The target is a SEC-C motif domain protein from Eubacteriales.

Target sequence: MTLFELWNNYGEDAKERSVEEYKKVVENYLGRERDVYSHLLSNVEEVVEGTIAELGKRFNMNEVEFLGFVDGINTSLKNGEYDLTDFTGESAVRLEFDLKKLYWNMLDAKAEWLYGLPQWNTLLTAEEREEIKREYNKTKTVVRGKKVGRNEPCPCGSGKKYKQCCGK

Starting nanobody (VHH), numbered sequentially along the chain: QVQLQESGGGLVQPGGSLRLSCAASGDISSFIDMGWYRQSPGKQRELVATIFSGGATKHVYSVKGRFTISRENAKNAWYLQMNSLKPEDTGVYYCHALDKGLRDSWGQGTQVTVSS

In silico complex, binder last:
């Protein structure tokens, strides 16, 4: 199975065993995801780049988990999205992200544990964050009753595109 | 906390079909996953099928090819299409959801009985 296929099935074996084991797997991943974002937001001048294997090791994630992290940040990258379908541990990424796009995507994903990170206080003013929230809310009003676009970020907080996540 | 309500259970002959529905009182797009469990008399509750927030589905081996989980985000609902039913599928079927705060929601259950 590819890393991308393994990521799409992440935690399924634990869930078959018990809901409690599954919750631990999910909680552990979300905690590591939060730690990576804490690093990125604390060190915005650093260009984080390397292979999936190298960056996974650096951030205490296995290759499947770090591919999942890249899937989550993918739509916030300045220079376009990676096609992760055939990625291996030797595939390389460069994580140059747009701060406002990232904040927007965290709001859209309803990821309070991410958009509530204290690092945001030094990166975007409270006024800037409120403006982003207001602009996001306008899109909800305008598209009320409409489907999320197939290539838009998934609102579930995984960072997957809607067509690959909630839109299937 | 979201409330879940199952419907669609009943008595059916072997080889028949049923479609279970789970209606949620809130927006299901905020769940990590949604699923169906079942409990036969004298046994522990077991997973039947799951649909993850990303749309990927998983069915346990005993129902693979016969049961299909699906969802409708616009209706805040998900379903279990059960075909080629067998007596061993008899039990109480529960819908389940896990939200982003890792809180469980369970339905009250709907009886499925497969007998001649």
């Amino acid at each position: 199975m590819t890393l991308f296929e393994l990521w799409n099935n992440y935690g399924e074996d634990a869930k078959e065993r018990s809901v409690e084991e599954y919750k631990k797997v999910v909680e552990n991943y979300l905690g590591r995801e939060r730690d990576v974002y804490s690093h990125l937001l604390s060190n915005v001048e650093e260009v984080v780049e390397g292979t999936i294997a190298e960056l996974g090791k650096r951030f205490n994630m296995n290759e499947v988990e770090f591919l999942g992290f890249v899937d989550g940040i993918n739509t916030s990258l300045k220079n376009g999205e990676y096609d992760l379908t055939d990625f291996t541990g030797e595939s390389a990424v460069r994580l140059e992200f747009d701060l406002k796009k990232l904040y927007w995507n965290m709001l859209d994903a309803k990821a309070e544990w991410l958009y509530g990170l204290p690092q945001w206080n030094t990166l975007l003013t409270a006024e800037e964050r409120e403006e982003i929230k207001r602009e996001y809310n306008k899109t909800k009003t305008v598209v009320r009753g409409k489907k999320v676009g197939r290539n838009e970020p998934c609102p579930c907080g995984s960072g997957k595109k809607y067509k690959q996540c909630c839109g299937k | 906390q979201v409330q879940l309500q199952e419907s669609g259970g009943g008595l059916v002959q072997p080889g028949g079909s049923l479609r279970l529905s789970c209606a949620a009182s809130g927006d299901i797009s905020s769940f990590i996953d949604m699923g169906w469990y079942r409990q036969s008399p004298g046994k522990q509750r077991e997973l039947v099928a799951t649909i993850f927030s990303g749309g990927a589905t998983k069915h346990v081996y005993s129902v693979k090819g016969r049961f299909t989980i699906s969802r409708e985000n616009a209706k805040n609902a998900w379903y279990l299409q059960m075909n080629s039913l067998k007596p061993e599928d008899t039990g109480v079927y529960y819908c389940h959801a896990l939200d982003k705060g890792l809180r469980d929601s369970w339905g009250q259950g709907t009886q499925v009985t497969v007998s001649s």

All structures and outcomes here are computed predictions, and none has been confirmed by experiment.

## Variant 1

The binder's Ser30 rests against target Lys110. Its Asp33, also in CDR1, forms a salt bridge with target Lys15 and a hydrogen bond to target Tyr22, while Thr50 in CDR2 hydrogen-bonds to the same Lys15. What does Ser30Asn/Asp33Asn/Thr50Lys do?

Result: The variant is predicted to bind worse than the start, which remains the running best. No reliable complex emerges, but removing a negative charge and adding a positive one beside target Lys15 is plausibly unfavorable.

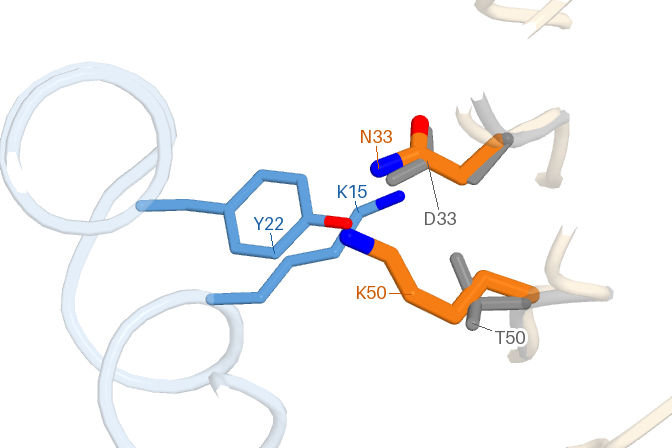
Asp33Asn/Thr50Lys overlaid on the earlier pose, with old side chains gray, new ones orange, and target Lys15 and Tyr22 blue. Dashes in these pictures mark polar contacts in a single prediction; the discussion ignores those that don't recur across predictions.

## Variant 2

Asp33Gln puts a longer, neutral amide where the binder meets target Lys15 and Tyr22. How does this single substitution fare?

Result: Computed binding goes down, and the glutamine's placement is uncertain. An amide can hydrogen-bond but cannot form a salt bridge, so aspartate's charge or shorter reach probably matters.

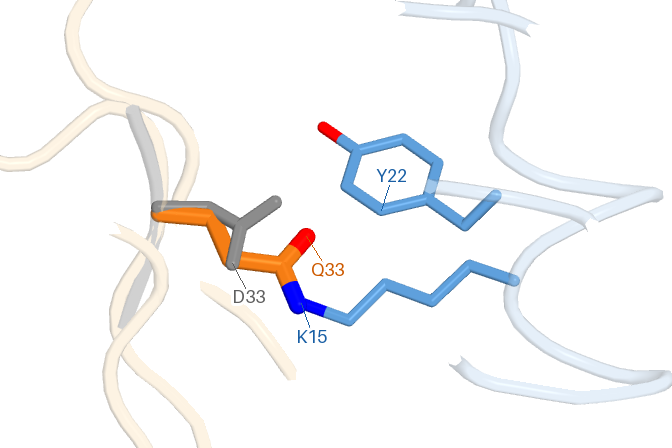
Asp33Gln superimposed on the earlier pose, beside target Lys15 and Tyr22.

## Variant 3

The binder's Asp27 in CDR1 only grazes target Lys110, while Leu102 in CDR3 lies against target Val26 and Glu27. What follows from Asp27Gln/Leu102Tyr?

Result: Predicted binding is weaker, with no dependable geometry. Tyrosine may fit this helical surface less well than leucine, though the two substitutions cannot be separated.

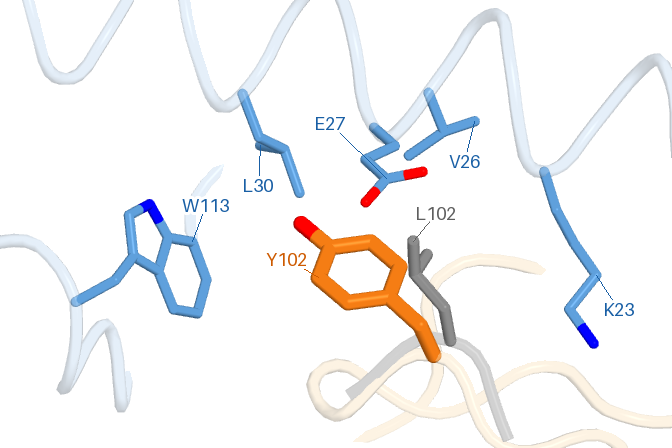
Leu102Tyr overlaid on the earlier pose, near target Val26, Glu27 and Leu30.

## Variant 4

In the binder's CDR2, Lys58 forms salt bridges with target Glu12 and Glu16. In CDR3, Leu98 sits against target Tyr22 and Lys23. How does Lys58Ala/Leu98Arg compare with the running best?

Result: It underperforms in silico, and its contacts are unresolved. Alanine is too short to reach the glutamates, and arginine may be repelled by target Lys23; either could explain the loss.

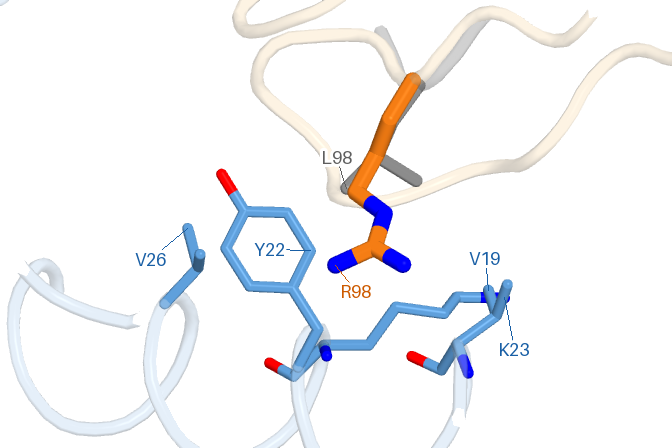
Leu98Arg placed on the earlier pose, with target Val19, Tyr22, Lys23 and Val26.

## Variant 5

Asp104 in the binder's CDR3 makes a salt bridge with target Lys23. What happens when Asp104Arg reverses its charge?

Result: This is a predicted loss. Although the complex cannot be modelled with confidence, the likely cause is that an attractive pair becomes two neighboring positive charges.

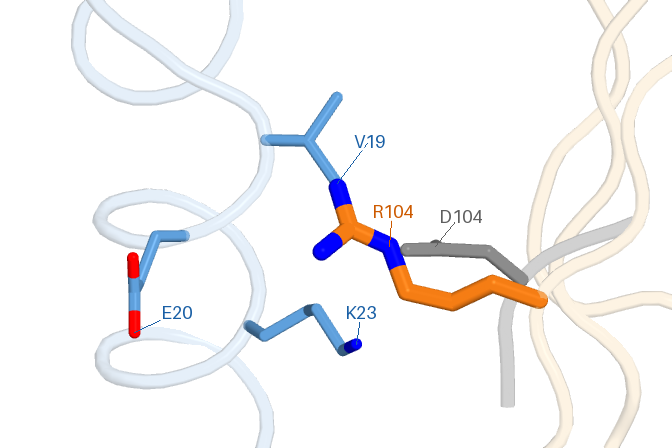
Asp104Arg overlaid on the earlier pose, near target Val19, Glu20 and Lys23.

## Variant 6

Leu98Ile moves the branch point of the binder side chain that touches target Tyr22 and Lys23. Does the shape matter?

Result: Predicted binding is about the same, and the running best keeps leucine. The new pose is uncertain, but the outcome suggests that a hydrophobic residue of equal size is tolerated.

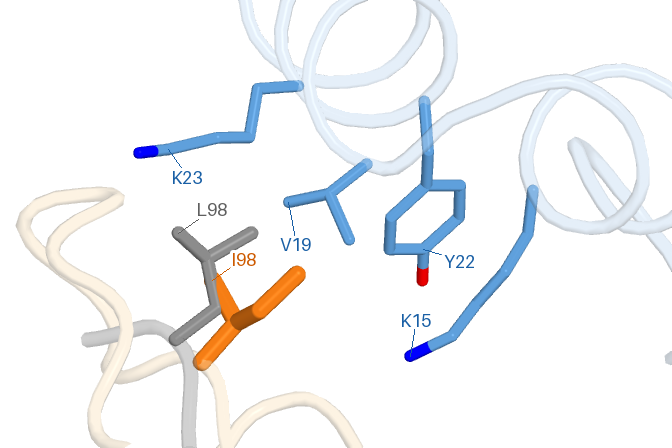
Leu98Ile with target Lys15, Val19, Tyr22 and Lys23.

## Variant 7

The binder's Asp33 and Thr50 both engage target Lys15, and its Gly55 in CDR2 shares a backbone hydrogen bond with target Cys165. What is the effect of Asp33Val/Thr50Ile/Gly55Asn?

Result: Computed binding goes down, and no trustworthy arrangement is found. Valine and isoleucine would leave the charged tip of target Lys15 without its polar partners, although replacing glycine could also contribute.

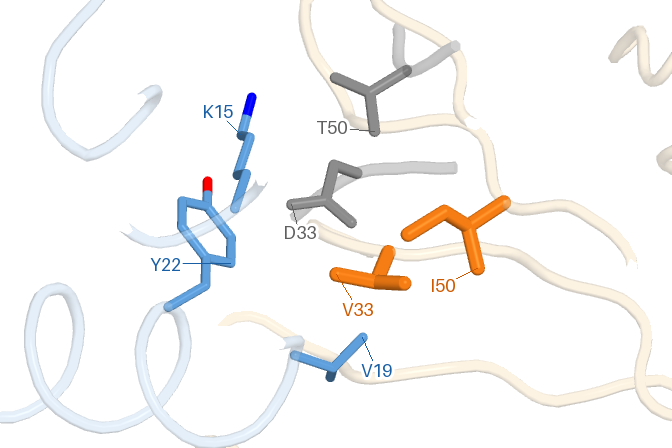
Asp33Val/Thr50Ile beside target Lys15, Val19 and Tyr22.

## Variant 8

Binder residues Asp33 and Asp104 pair with target Lys15 and Lys23, respectively, and the binder's Gly54 bonds backbone to backbone with target Cys165. How does Asp33Trp/Gly54Pro/Asp104Leu fare?

Result: It is predicted to bind worse, with its position on the target in doubt. Neither salt bridge is possible now, and proline restricts the CDR2 backbone, so several causes are plausible.

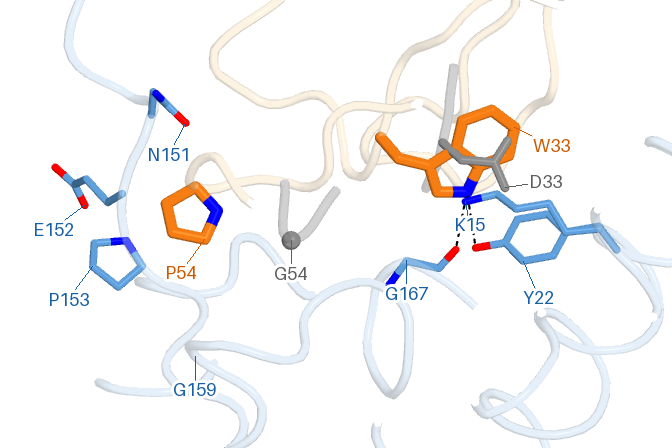
Asp33Trp/Gly54Pro with target residues including Lys15, Tyr22 and Pro153.

## Variant 9

The binder's Thr50 both leans on target Lys15 and hydrogen-bonds to it. What does Thr50Asp do by placing an acid there?

Result: Predicted binding is weaker despite the complementary charge, and there are no reliable contacts to explain why. Perhaps threonine's shape matters, or a second carboxylate is unwelcome near the binder's own Asp33.

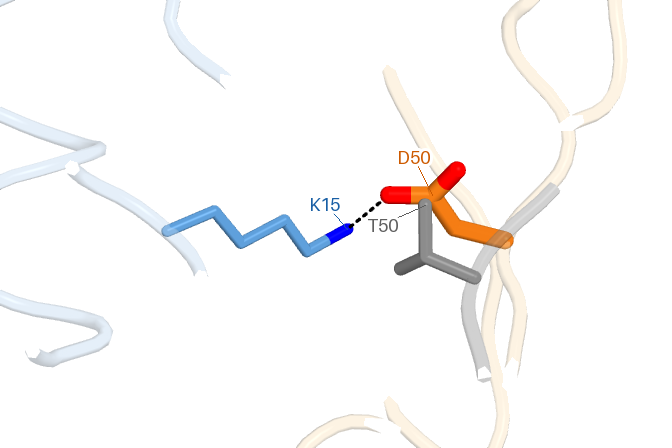
Thr50Asp next to target Lys15.

## Variant 10

Asp33Thr/Thr50Leu/Leu98Asp changes the binder's polar partners for target Lys15, along with the leucine against target Tyr22 and Lys23. Which way does the prediction move?

Result: The variant underperforms in silico and has no well-defined pose. An acid near target Lys23 apparently cannot make up for the polar contacts and hydrophobic packing given up.

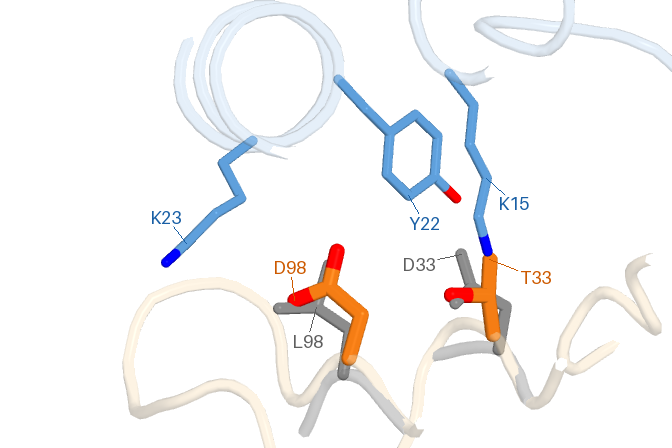
Asp33Thr/Leu98Asp superimposed on the earlier pose, with target Lys15, Tyr22 and Lys23.

## Variant 11

Ser53 in the binder's CDR2 shares a backbone hydrogen bond with target Cys166, and its Leu98 contacts target Tyr22 and Lys23. What comes of Ser53Asp/Leu98Tyr?

Result: The pair brings a predicted loss. Tyrosine may be too bulky at position 98, but without a credible structure the added charge at 53 is just as suspect.

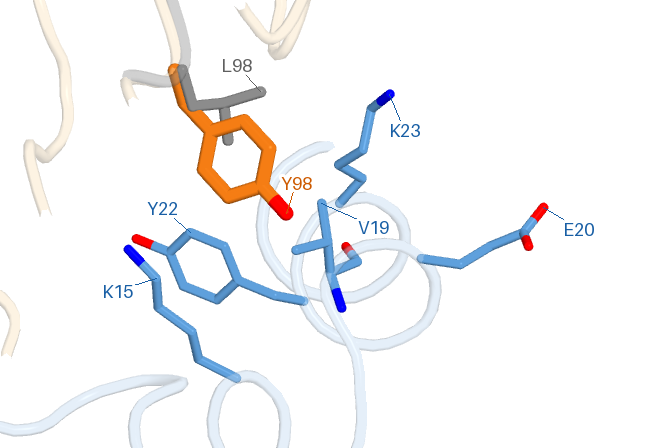
Leu98Tyr laid over the earlier pose, near target Val19, Tyr22 and Lys23.

## Variant 12

The binder's Ala56 in CDR2 brushes target Asn8. Ala56Pro/Lys58Ala/Leu98Arg adds a proline there to the substitutions of variant 4, at positions facing target Glu12, Glu16, Tyr22 and Lys23. How does it compare with the running best?

Result: Computed binding goes down, and the geometry is unsettled. Lys58Ala/Leu98Arg already loses without proline, so this says little about position 56.

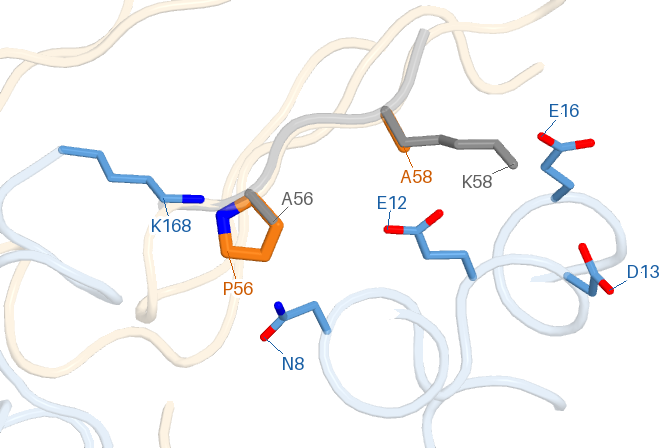
Ala56Pro/Lys58Ala overlaid on the earlier pose, with target Asn8, Glu12 and Glu16.

## Variant 13

The binder's Ile32 in CDR1 lightly touches target Tyr22 and Val26, its Asp33 pairs with target Lys15, and its Ser53 bonds to the backbone of target Cys166. What does Ile32Val/Asp33Tyr/Ser53Thr do?

Result: It is predicted to bind worse, and new contacts cannot be assigned. Losing Asp33 is the likeliest cause, since the other substitutions are conservative and Asp33Gln loses on its own.

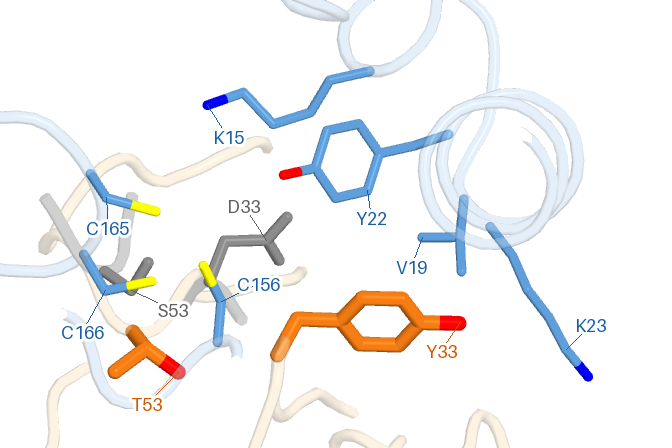
Asp33Tyr/Ser53Thr with target residues including Lys15, Tyr22, Cys165 and Cys166.

## Variant 14

Lys58His replaces the binder's flexible lysine, salt-bridged to target Glu12 and Glu16, with a shorter, mostly neutral ring. What is the outcome?

Result: Predicted binding is stronger, and this variant becomes the running best. The pose shifts, with His58 hydrogen-bonding to both glutamates and resting against target Glu12. Histidine may satisfy these acids at a lower cost in flexibility and desolvation than lysine.

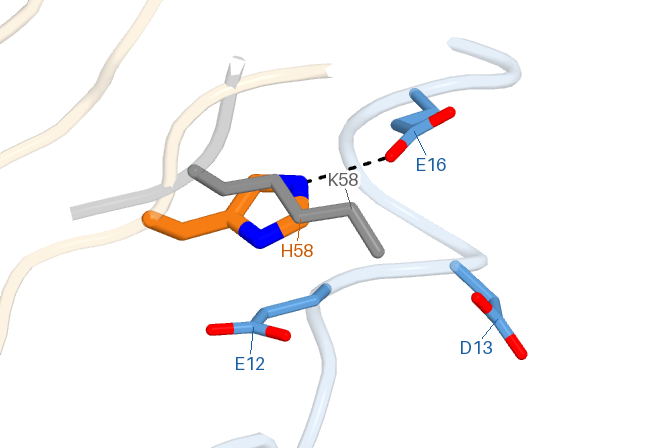
Lys58His with target Glu12, Asp13 and Glu16.

## Variant 15

In the His58 binder, Phe52 of CDR2 lies against target Glu12 and Tyr22, and Leu98 against target Tyr22 and Lys23. The binder's Leu102 touches target Val26 and Glu27, with a backbone hydrogen bond to target Lys23. How does Phe52Trp/Leu98Gln/Leu102Phe fare?

Result: The predicted loss is large, and no convincing complex forms. Enlarging two hydrophobic residues while making a third polar may spoil the fit along the target helix, though no single substitution can be blamed.

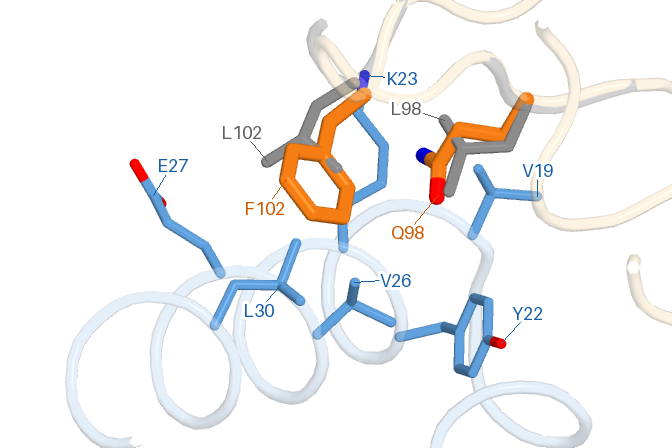
Leu98Gln/Leu102Phe superimposed on the earlier pose, near target Tyr22, Lys23, Val26 and Glu27.

## Variant 16

The binder's Ile32 still only skims target Tyr22 and Val26. Its Lys100 in CDR3 hydrogen-bonds to the backbone of target Ala109 and lies along target Lys110 and Trp113. What follows from Ile32Phe/Lys100Gly?

Result: Computed binding goes down sharply, leaving the pose uncertain. Glycine offers no side chain to cover target Trp113, and phenylalanine may overcrowd position 32.

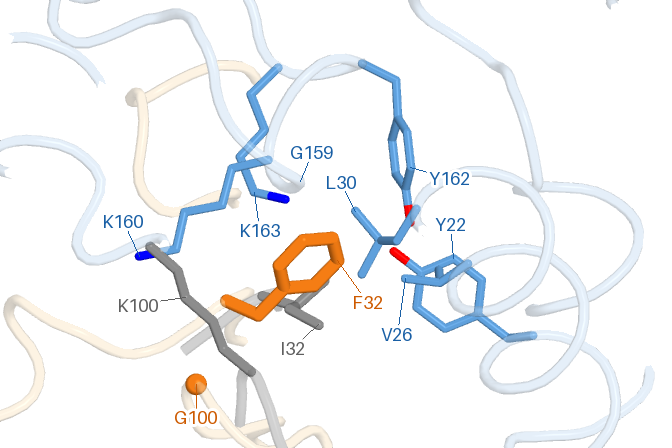
Ile32Phe/Lys100Gly with target residues including Tyr22, Val26 and Leu30.

## Variant 17

Ile32Leu/Leu98Ile/Lys100Trp swaps two binder residues near target Tyr22 for their isomers and puts an indole where lysine meets target Ala109, Lys110 and Trp113. How does it compare with the running best?

Result: It outperforms in silico, and all three substitutions are carried forward with His58. In a shifted pose, the binder's Leu32 settles against target Val26, Ile98 against target Tyr22, and Trp100 against target Trp113. The hydrogen bond to target Ala109 disappears, as does that between binder Thr50 and target Lys15. Better hydrophobic packing probably outweighs these losses. Leu98Ile alone is neutral in the starting design, which hints at positions 32 and 100 without isolating either.

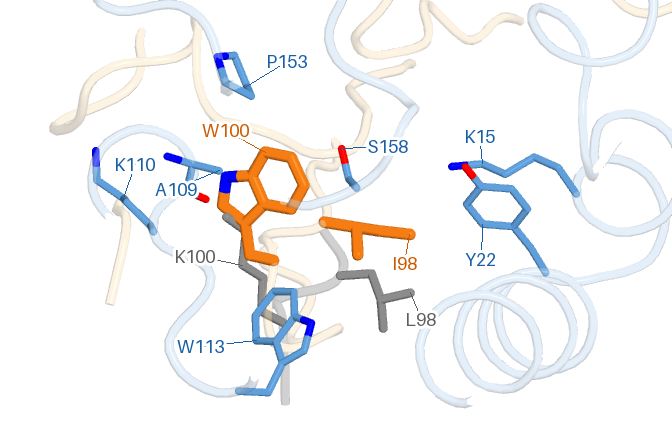
Leu98Ile/Lys100Trp with target residues including Tyr22, Ala109, Lys110 and Trp113.

## Variant 18

The binder's Asp27 now just reaches target Lys140, and its Ala56 rests on target Asn8. What happens when Asp27Glu/Ala56Gly lengthens the acid and removes the methyl group?

Result: The predicted gain is large, and both substitutions are kept. The pose shifts again, and binder Glu27 forms a salt bridge with target Lys140. The binder's Gly56 only grazes target Asn8 and Asn9, but its neighbor Thr57 gains a backbone hydrogen bond to target Asn9, and its Ile98 now touches target Lys23. Glutamate's reach and glycine's flexibility may both help, in unknown proportions.

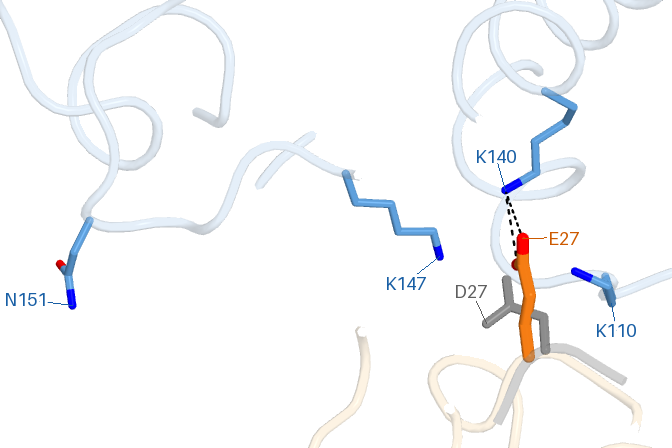
Asp27Glu with target Lys110, Lys140, Lys147 and Asn151.

## What the target wants

The overall best is variant 18, which carries Asp27Glu/Ile32Leu/Ala56Gly/Lys58His/Leu98Ile/Lys100Trp. It has a confidently modelled interface and is predicted to bind far better than the start.

Final sequence: QVQLQESGGGLVQPGGSLRLSCAASGEISSFLDMGWYRQSPGKQRELVATIFSGGGTHHVYSVKGRFTISRENAKNAWYLQMNSLKPEDTGVYYCHAIDWGLRDSWGQGTQVTVSS

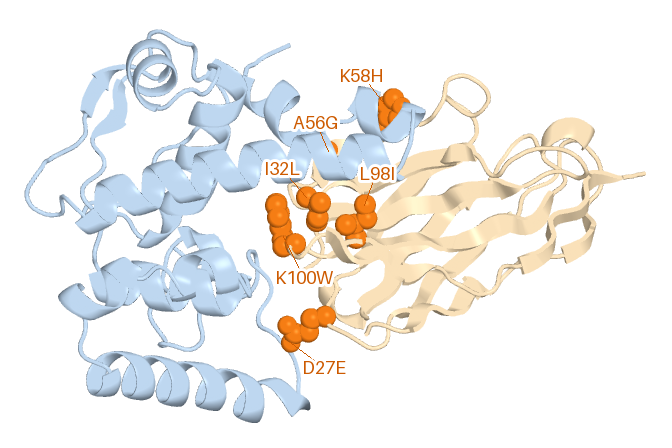
The whole final complex, with the target pale blue, the binder pale orange, and side chains that differ from the start as orange spheres.

The predictions favor binder acids facing the target's lysines: Asp33 for Lys15, Asp104 for Lys23, and the longer Glu27 for Lys140. Single substitutions support the first two, while the third arrives together with Gly56. Opposite target Glu12 and Glu16, a hydrogen-bonding histidine at binder position 58 is preferred to lysine.

They also favor hydrophobic side chains of well-matched size. The binder's Leu32, Phe52, Ile98 and Leu102 cover the helical surface around target Tyr22 and Val26, and its Trp100 meets target Leu30 and Trp113. Framework residues Tyr37, Leu47 and Val60 add packing around target Lys15, Glu16 and Val19, though their importance is untested. The starting backbone bonds to target Cys165 and Cys166 are absent from the final interface and appear dispensable.

The predictions argue most directly against replacing the binder's Asp33, reversing the charge of Asp104, or turning the small, neutral Thr50 into an acid. Charged, polar or aromatic residues at 98, larger aromatics at 32, 52 or 102, alanine at 58 and glycine at 100 all accompany predicted losses, but only in combinations, so these are weaker warnings.